The target is a DUF3455 domain-containing protein from Acidobacteriaceae.

Target sequence: MRALILCTALITSAAAFSQQAPSSQASPSQAPSSPAPSTIELPPGTHELLLEAKGEGVQIYTCAQGKWVLKGPDAKLLDAQGAILGSHFAGPTWKLTDGSEVKGKAVASQPSPDADSVPWLLLQAVPGSGSGNFTDVNYIRRTGTRGGVAPKEGCTDGESRQPYTATYSFYSK

Starting minibinder: QSEIKEILKRAIENYQSVEDLREYIRILRDIAKENAKGSGRMRRILKEFDELLENFGKISEEEIKKRALALLERLFA

The predicted pose of the binder on its target:
Amino acid sequence: MRALILCTALITSAAAFSQQAPSSQASPSQAPSSPAPSTIELPPGTHELLLEAKGEGVQIYTCAQGKWVLKGPDAKLLDAQGAILGSHFAGPTWKLTDGSEVKGKAVASQPSPDADSVPWLLLQAVPGSGSGNFTDVNYIRRTGTRGGVAPKEGCTDGESRQPYTATYSFYSK
Amino acid sequence: QSEIKEILKRAIENYQSVEDLREYIRILRDIAKENAKGSGRMRRILKEFDELLENFGKISEEEIKKRALALLERLFA
């Protein structure tokens, strides 16, 4: 009984014959092969992972017109052993203990797989902002995010500090 | 005043989701609305924010961001 059913189903894939004729000439010449702004893949080109650090701290929000507006992070950058590599603050800016610094500009995002967590980001290094060991950084990725989202309730005034963690990966050209 | 301008400008420049960008534009619109009484300039700015908010999903996010930043500069001029 089992061997007879498998042979019949594979041979009758007539859908392949009927699908080939109408679309073979219409190559997507202008189709964007890259999906969206929601992906954080590095652009085409050579990229070398220079440094990967854990960010640990807060996202700071301020109240404007009854709503929370992201002001910036206040976080430590840690190595795999938990030693302090540097700090991360508004700009957004990353600064190492040796004085190396770089600023980023978010250019793509995707939702975190973890609920109530800030999105994963691709950031492009702001041209000319890199110094020291960060001089040649061209992209930064924020991944593995947990927490950091604004409070769901509205606000009247003041600031809110929302705990978060993330992985920051720094890529050079 | 100038502090809130800079906070919103940076938040829009580096928005992290479409939902956040939309909310930041609504905040600017509400500021314009609070200042529209007795000001033709502010009523025009308010109208342009309302129109921009209706353009989500119709024009690119980059274009929305550019127009929002231009309106922000006019709002706080």

All structures and binding effects here are computed rather than measured, so they could be mistaken.

Is I4M+K65H likely to harm binding? In the starting design, our first running best, the binder's I4 rests against target A64 from helix 1. Its K65, on helix 4, sits near the similarly charged target K105.

Prediction: Yes, likely harmful. M4 still meets target A64, and H65 makes no lasting contact. Removing a repulsion ought to help, so flexible methionine may be a poorer fit than isoleucine, but the two mutations can't be separated.

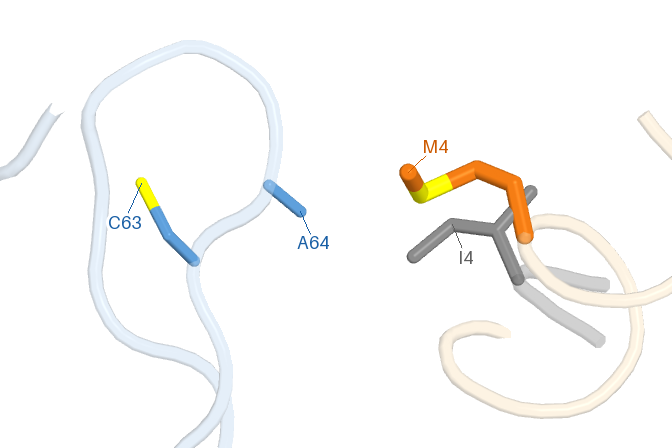
I4M beside target C63 and A64, with the old side chain in gray, the new one in orange and target residues in blue. Each close-up shows one of several predicted models, with close polar atoms joined by dashes; the text goes by what most predictions agree on, which may be fewer bonds.

Is E13Q+N14Y+E23D bad news for binding? On binder helix 1, E13 grazes target K105, and N14 skims target G91, P92 and G104 through A106. On helix 2, E23 forms a salt bridge with target K67.

Prediction: Yes, very bad news. D23 keeps the bridge, Q13 brushes target A106, and Y14 lies against target P92 and L123. The binder's Q16 gains target P119 but loses L121 and a backbone hydrogen bond to S109. The bulky tyrosine may be displacing its loop.

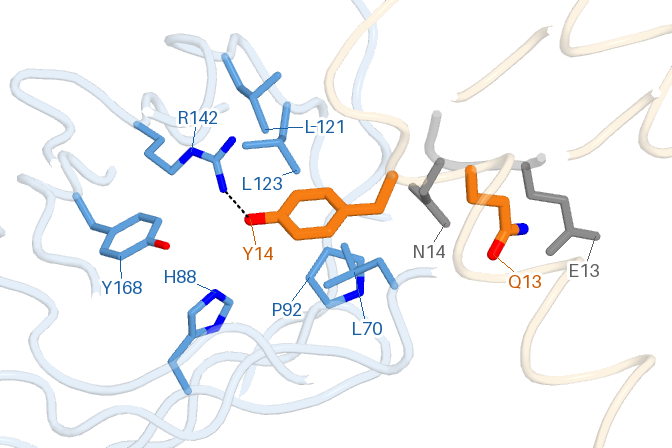
N14Y and E13Q, with target residues including P92, L121 and L123.

Tighter or looser binding after Q16E+E23Y? The binder's loop residue Q16 touches target L121 and hydrogen-bonds to target S109 and R142. Its E23 pairs with target K67.

Prediction: Neither, really. The binder settles differently, and E16 forms a salt bridge with target R142. Y23 gives up the bridge to target K67, though it still leans on that residue and hydrogen-bonds to the backbone of target W68. The gain and loss may cancel.

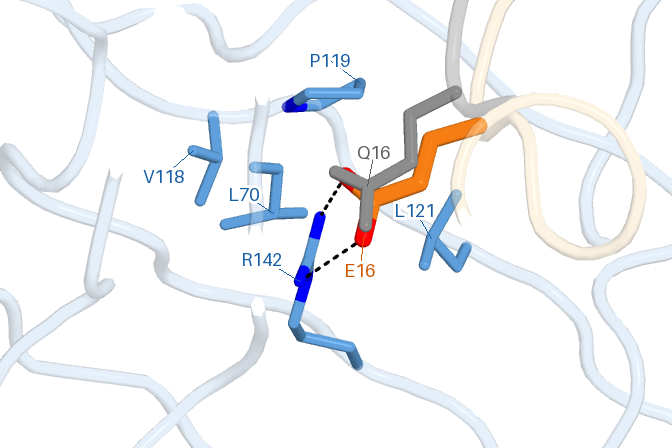
Q16E with target L70, V118, P119, L121 and R142.

Which direction does binding move with S17T+I45V? Neither the binder's S17, in the loop, nor its I45, on helix 3, has a lasting contact with the target.

Prediction: Upward. T17 lightly touches target S109 and P119, while V45 stays out of the interface. New hydrogen bonds join binder N14 to the backbone of target G91, and binder E34 to target Q65. Threonine's extra methyl may help seat the loop, though V45 could act indirectly. Both mutations enter the running best.

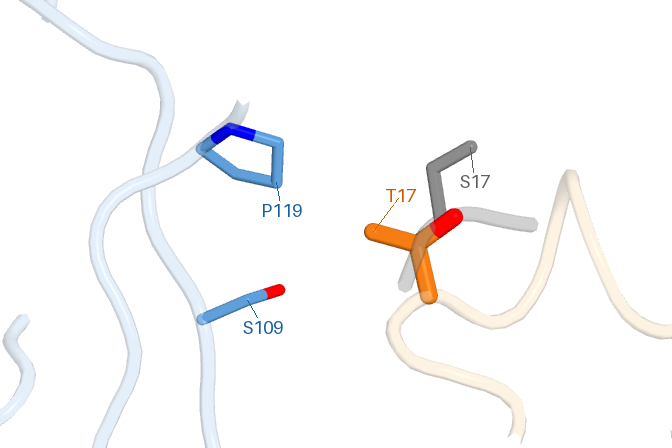
S17T with target S109 and P119.

Does the I4L+I31V mutant retain less affinity than the running best? The binder's I4 now just brushes target C63 and A64, and I31, on helix 2, rests against target Q65.

Prediction: Yes, it retains less. L4 reaches target A64 and Q65, and V31 still meets Q65. But the binder repositions, its L8 leaving target V69 and its N14 losing the bond to target G91. Either change of shape could be upsetting the fit.

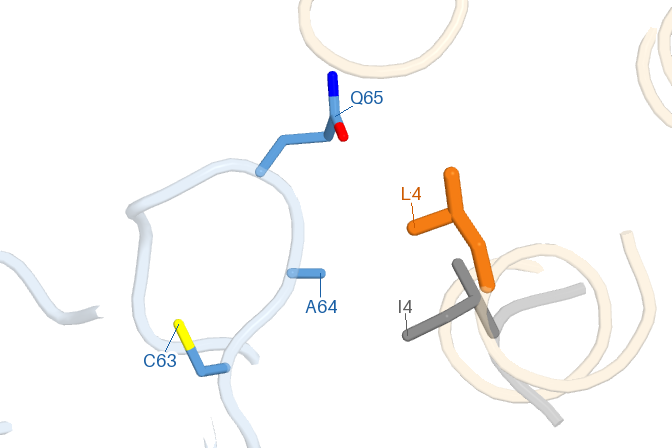
I4L with target C63, A64 and Q65.

Is I4L+Q16E+K65A likely to harm binding? The binder's I4 skims target C63 and A64, Q16 touches target L121 and hydrogen-bonds to R142, and K65 lies near target K105.

Prediction: No, likely beneficial. L4 nestles against target A64, E16 adds contact with target L70 and a salt bridge to R142, and A65 removes the repulsion. The binder moves somewhat, and its L8 leaves target V69. Better charge matching is a plausible reason, although no single mutation can claim the gain. All three join S17T and I45V in the running best.

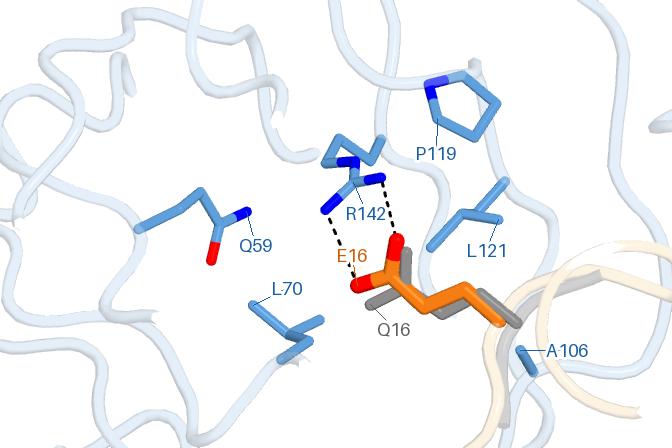
Q16E with target residues including L70, L121 and R142.

Does S2Q+R10T+E61D spell bad news for binding? The binder's S2 and R10 are on helix 1 and E61 is on helix 4, none in sustained contact with the target.

Prediction: No, neither good nor bad. T10 grazes target K71, and the other two stay clear. These positions seem to contribute little, and the running best stands.

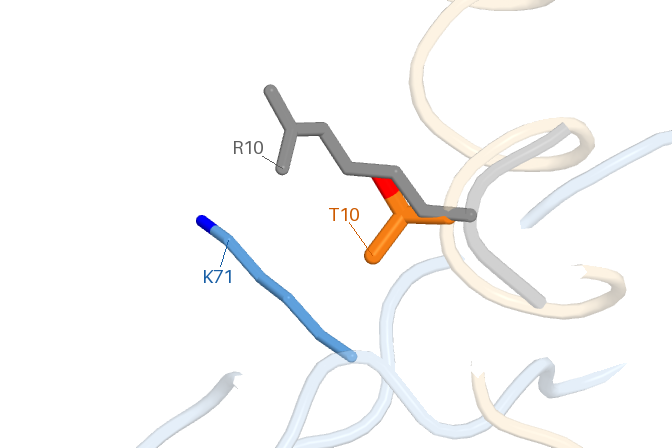
R10T near target K71.

Tighter or looser binding after I7F+I27L? The binder's I7, on helix 1, sits against target T62 and V69. Its I27, on helix 2, lies along target Q65 and K67.

Prediction: Much looser. Both replacements keep those partners, and F7 also reaches target K71, so the contacts don't explain the drop. Perhaps this patch suits the branched shape of isoleucine better than a broad ring or leucine.

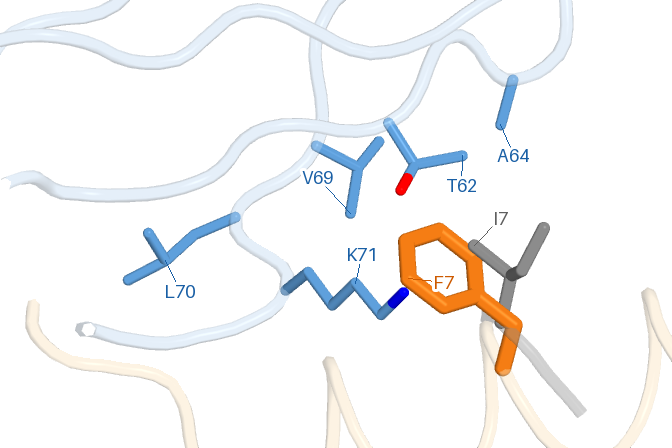
I7F with target residues including T62, V69 and K71.

Which way does binding move with Q1N+R10T+E61D? The binder's Q1, at the tip of the chain, makes no regular contact with the target, and neither do R10 and E61.

Prediction: Nowhere; it stays about flat. T10 again brushes target K71, while N1 and D61 find no partner. That light touch appears to be worth little.

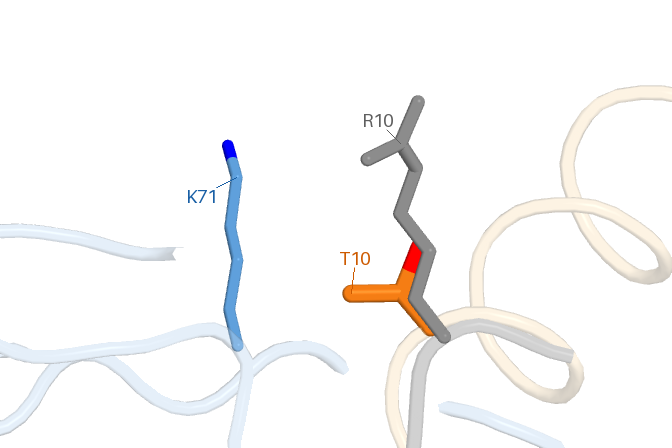
R10T alongside target K71.

Does L4G+E16Q leave less affinity than the running best has? The binder's L4 covers target A64, while E16 touches target L70 and L121 and pairs with R142.

Prediction: Yes, less. G4 has no side chain to offer, and Q16 loses target L70 and trades the salt bridge for a hydrogen bond. Binder L8 returns to target V69, apparently without making up the difference. Glycine also tends to weaken helices, so either mutation could be costly.

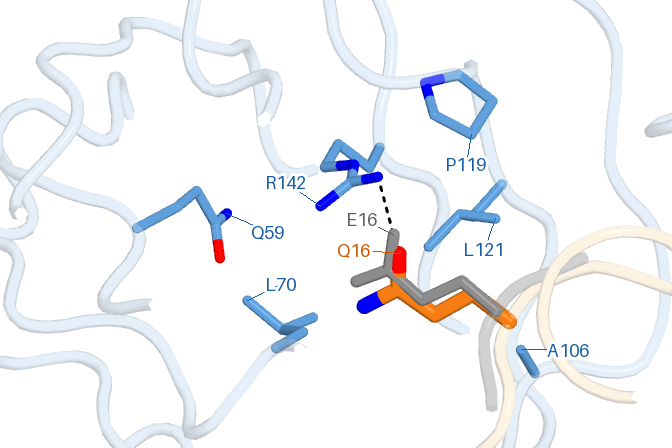
E16Q with target residues including L70, L121 and R142.

Is N14Q+E16Y+I31H likely to be harmful? The binder's N14 rests on target P92, E16 meets target L70, L121 and R142, and I31 leans on target Q65.

Prediction: No, likely neutral. In a changed pose, Q14 hydrogen-bonds to the backbone of target G91, and Y16 spreads across target L70, P92, A106 and L121. H31 only skims target Q65, which binder L4 now reaches, and binder T17 leaves target P119. The ring's broad packing may compensate for the lost salt bridge.

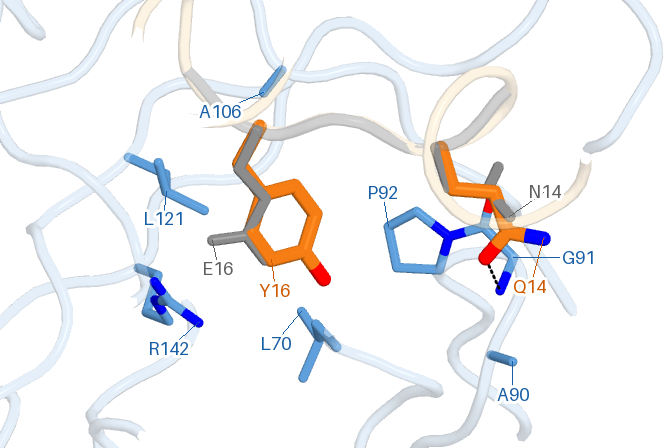
E16Y and N14Q with target residues including G91, P92, A106 and L121, the old binder laid onto the new pose.

Would I7S+I27F+I31N be bad news for binding? The binder's I7 covers target T62 and V69, I27 lies along target Q65 and K67, and I31 also meets Q65.

Prediction: Yes, very bad news. The binder sits differently, with S7 hardly reaching its old partners, F27 against target A64 and K67, and N31 hydrogen-bonded to target Q65. That bond probably can't repay the loss of close nonpolar packing. Both mutants that replace I7 and I27 have now fared very poorly.

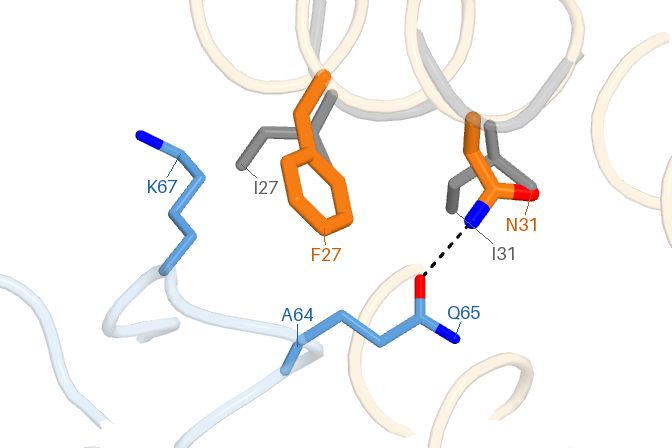
I27F and I31N with target A64, Q65 and K67, the old binder overlaid on the new pose.

Tighter or looser after L4M+E16T+I31F? The binder's L4 sits on target A64, E16 spans target L70, L121 and R142, and I31 touches target Q65.

Prediction: Far looser. M4 merely grazes target Q65, F31 keeps its contact there, and binder I27 picks up target A64. T16 touches target A106 and L121 but misses L70 and R142, and binder T17 leaves target P119. Threonine seems to supply neither glutamate's charge nor tyrosine's breadth, though the other mutations may share the blame.

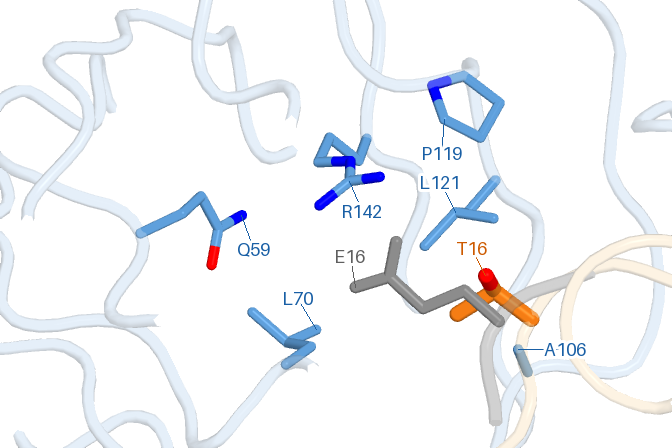
E16T with target residues including L70, A106, L121 and R142.

Which direction does binding take with N14Y+E16L+E34L? The binder's N14 contacts target P92, E16 holds target L70, L121 and R142, and E34, on helix 2, brushes target Q65.

Prediction: Sharply downward. The binder reorients, putting Y14 against target K105 and L16 against target M1 and L121, while L34 still only brushes Q65. Binder E3 and I7 reach target K71, E3 through a salt bridge, but E3 also nears the negative target E159. Binder T17 and Y24 lose target P119 and V69. Losing the R142 bridge likely hurts, and this second large drop with N14Y suggests a ring is unwelcome there.

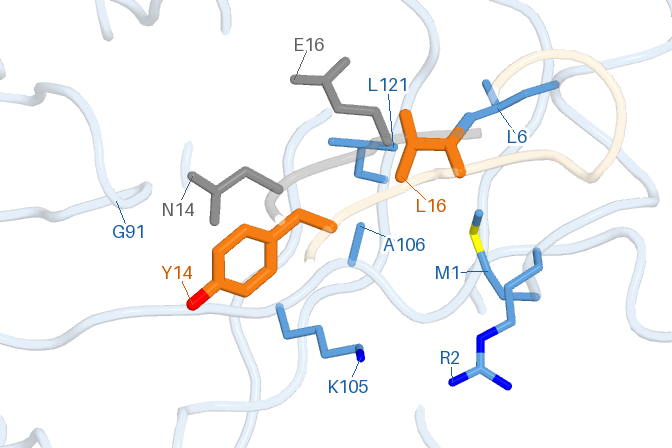
E16L and N14Y with target residues including M1, K105 and L121.

Does the E16N+Y24S mutant hold less affinity than the running best? The binder's E16 ties its loop to target L70, L121 and R142, and Y24, on helix 2, lies against target V69.

Prediction: Yes, far less. The modelled placement is too uncertain to read new contacts from. Shortening both side chains plausibly removes a salt bridge and an aromatic contact at once.

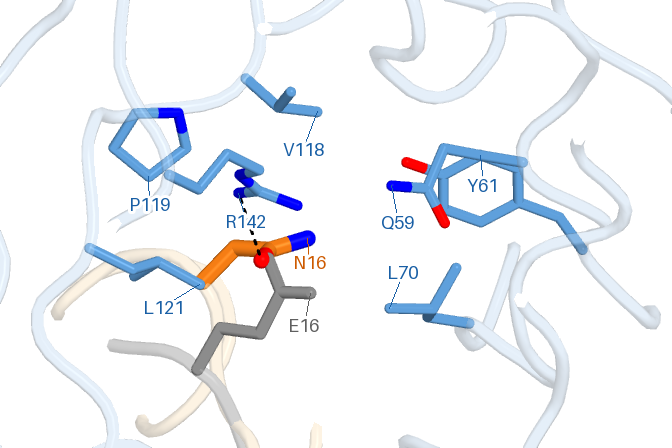
E16N with target residues including L70, L121 and R142.

Is Y15A+E62S likely to hurt binding? The binder's loop residue Y15 only skims target K105 and A106, and E62, on helix 4, has no stable partner on the target.

Prediction: No, likely neutral. A15 still brushes target A106 and S62 stays clear, although binder I7 loses target V69. Despite its size, this tyrosine seems to add little.

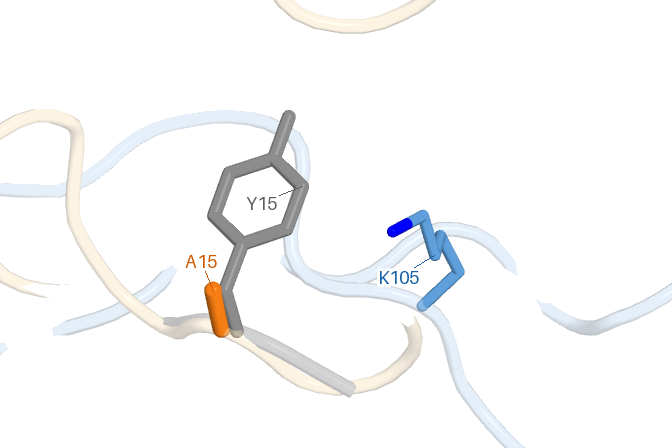
Y15A near target K105.

Is Y24W+I31V bad news for the interaction? The binder's Y24 rests against target V69, and I31 against target Q65.

Prediction: Yes, it's bad news. Both keep their partners and binder L8 regains target V69, but the binder changes position. The contacts offer no clear explanation. Tryptophan may be too large, or valine too short, since both mutants carrying I31V lose ground.

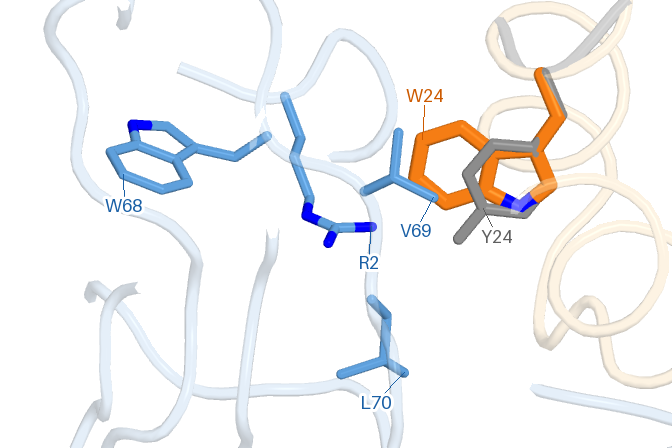
Y24W with target R2, W68, V69 and L70, the old binder laid onto the new pose.

Tighter or looser binding with Q1N+E61D? Neither the binder's terminal Q1 nor its helix 4 residue E61 keeps contact with the target.

Prediction: Neither, really. N1 and D61 stay out of the interface too, as might be expected of conservative swaps away from the target.

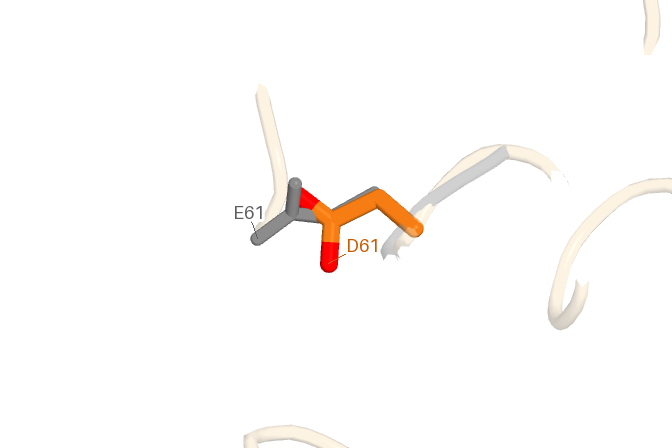
E61D, with no target residue close enough to draw.

The best design overall carries I4L+Q16E+S17T+I45V+K65A. It is predicted to bind better than the start, with a confidently modelled interface.

Final sequence: QSELKEILKRAIENYETVEDLREYIRILRDIAKENAKGSGRMRRVLKEFDELLENFGKISEEEIAKRALALLERLFA

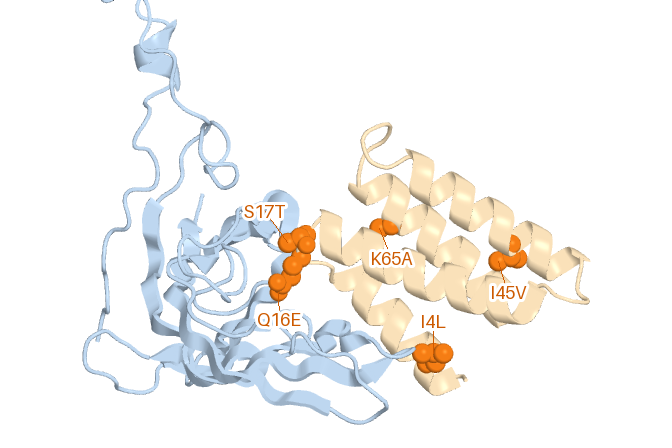
The final complex, with the target in pale blue, the binder in pale orange and side chains that differ from the start as orange spheres.

So what does this target want? Along target T62, A64, Q65, K67 and V69, the predictions favor well-fitted, largely nonpolar side chains from the binder's first two helices: leucine at 4, isoleucine at 7, 27 and 31, and tyrosine at 24. Binder E23 adds a salt bridge to target K67.

In and beside the binder's loop, they favor glutamate at 16, which pairs with target R142 and lies against L70 and L121, with tyrosine a possible alternative. An amide side chain at 14 suits target G91 and P92, and threonine at 17 suits target P119. The best design also has alanine at binder position 65, keeping positive charge away from target K105. Binder positions 1, 2, 10, 15, 61 and 62 look tolerant.

The predictions argue against tyrosine at 14, methionine or glycine at 4, threonine, leucine or asparagine at 16, valine at 31, and replacing I7, Y24 or I27. Each of these came with other mutations, so the evidence is strongest where a pattern repeats.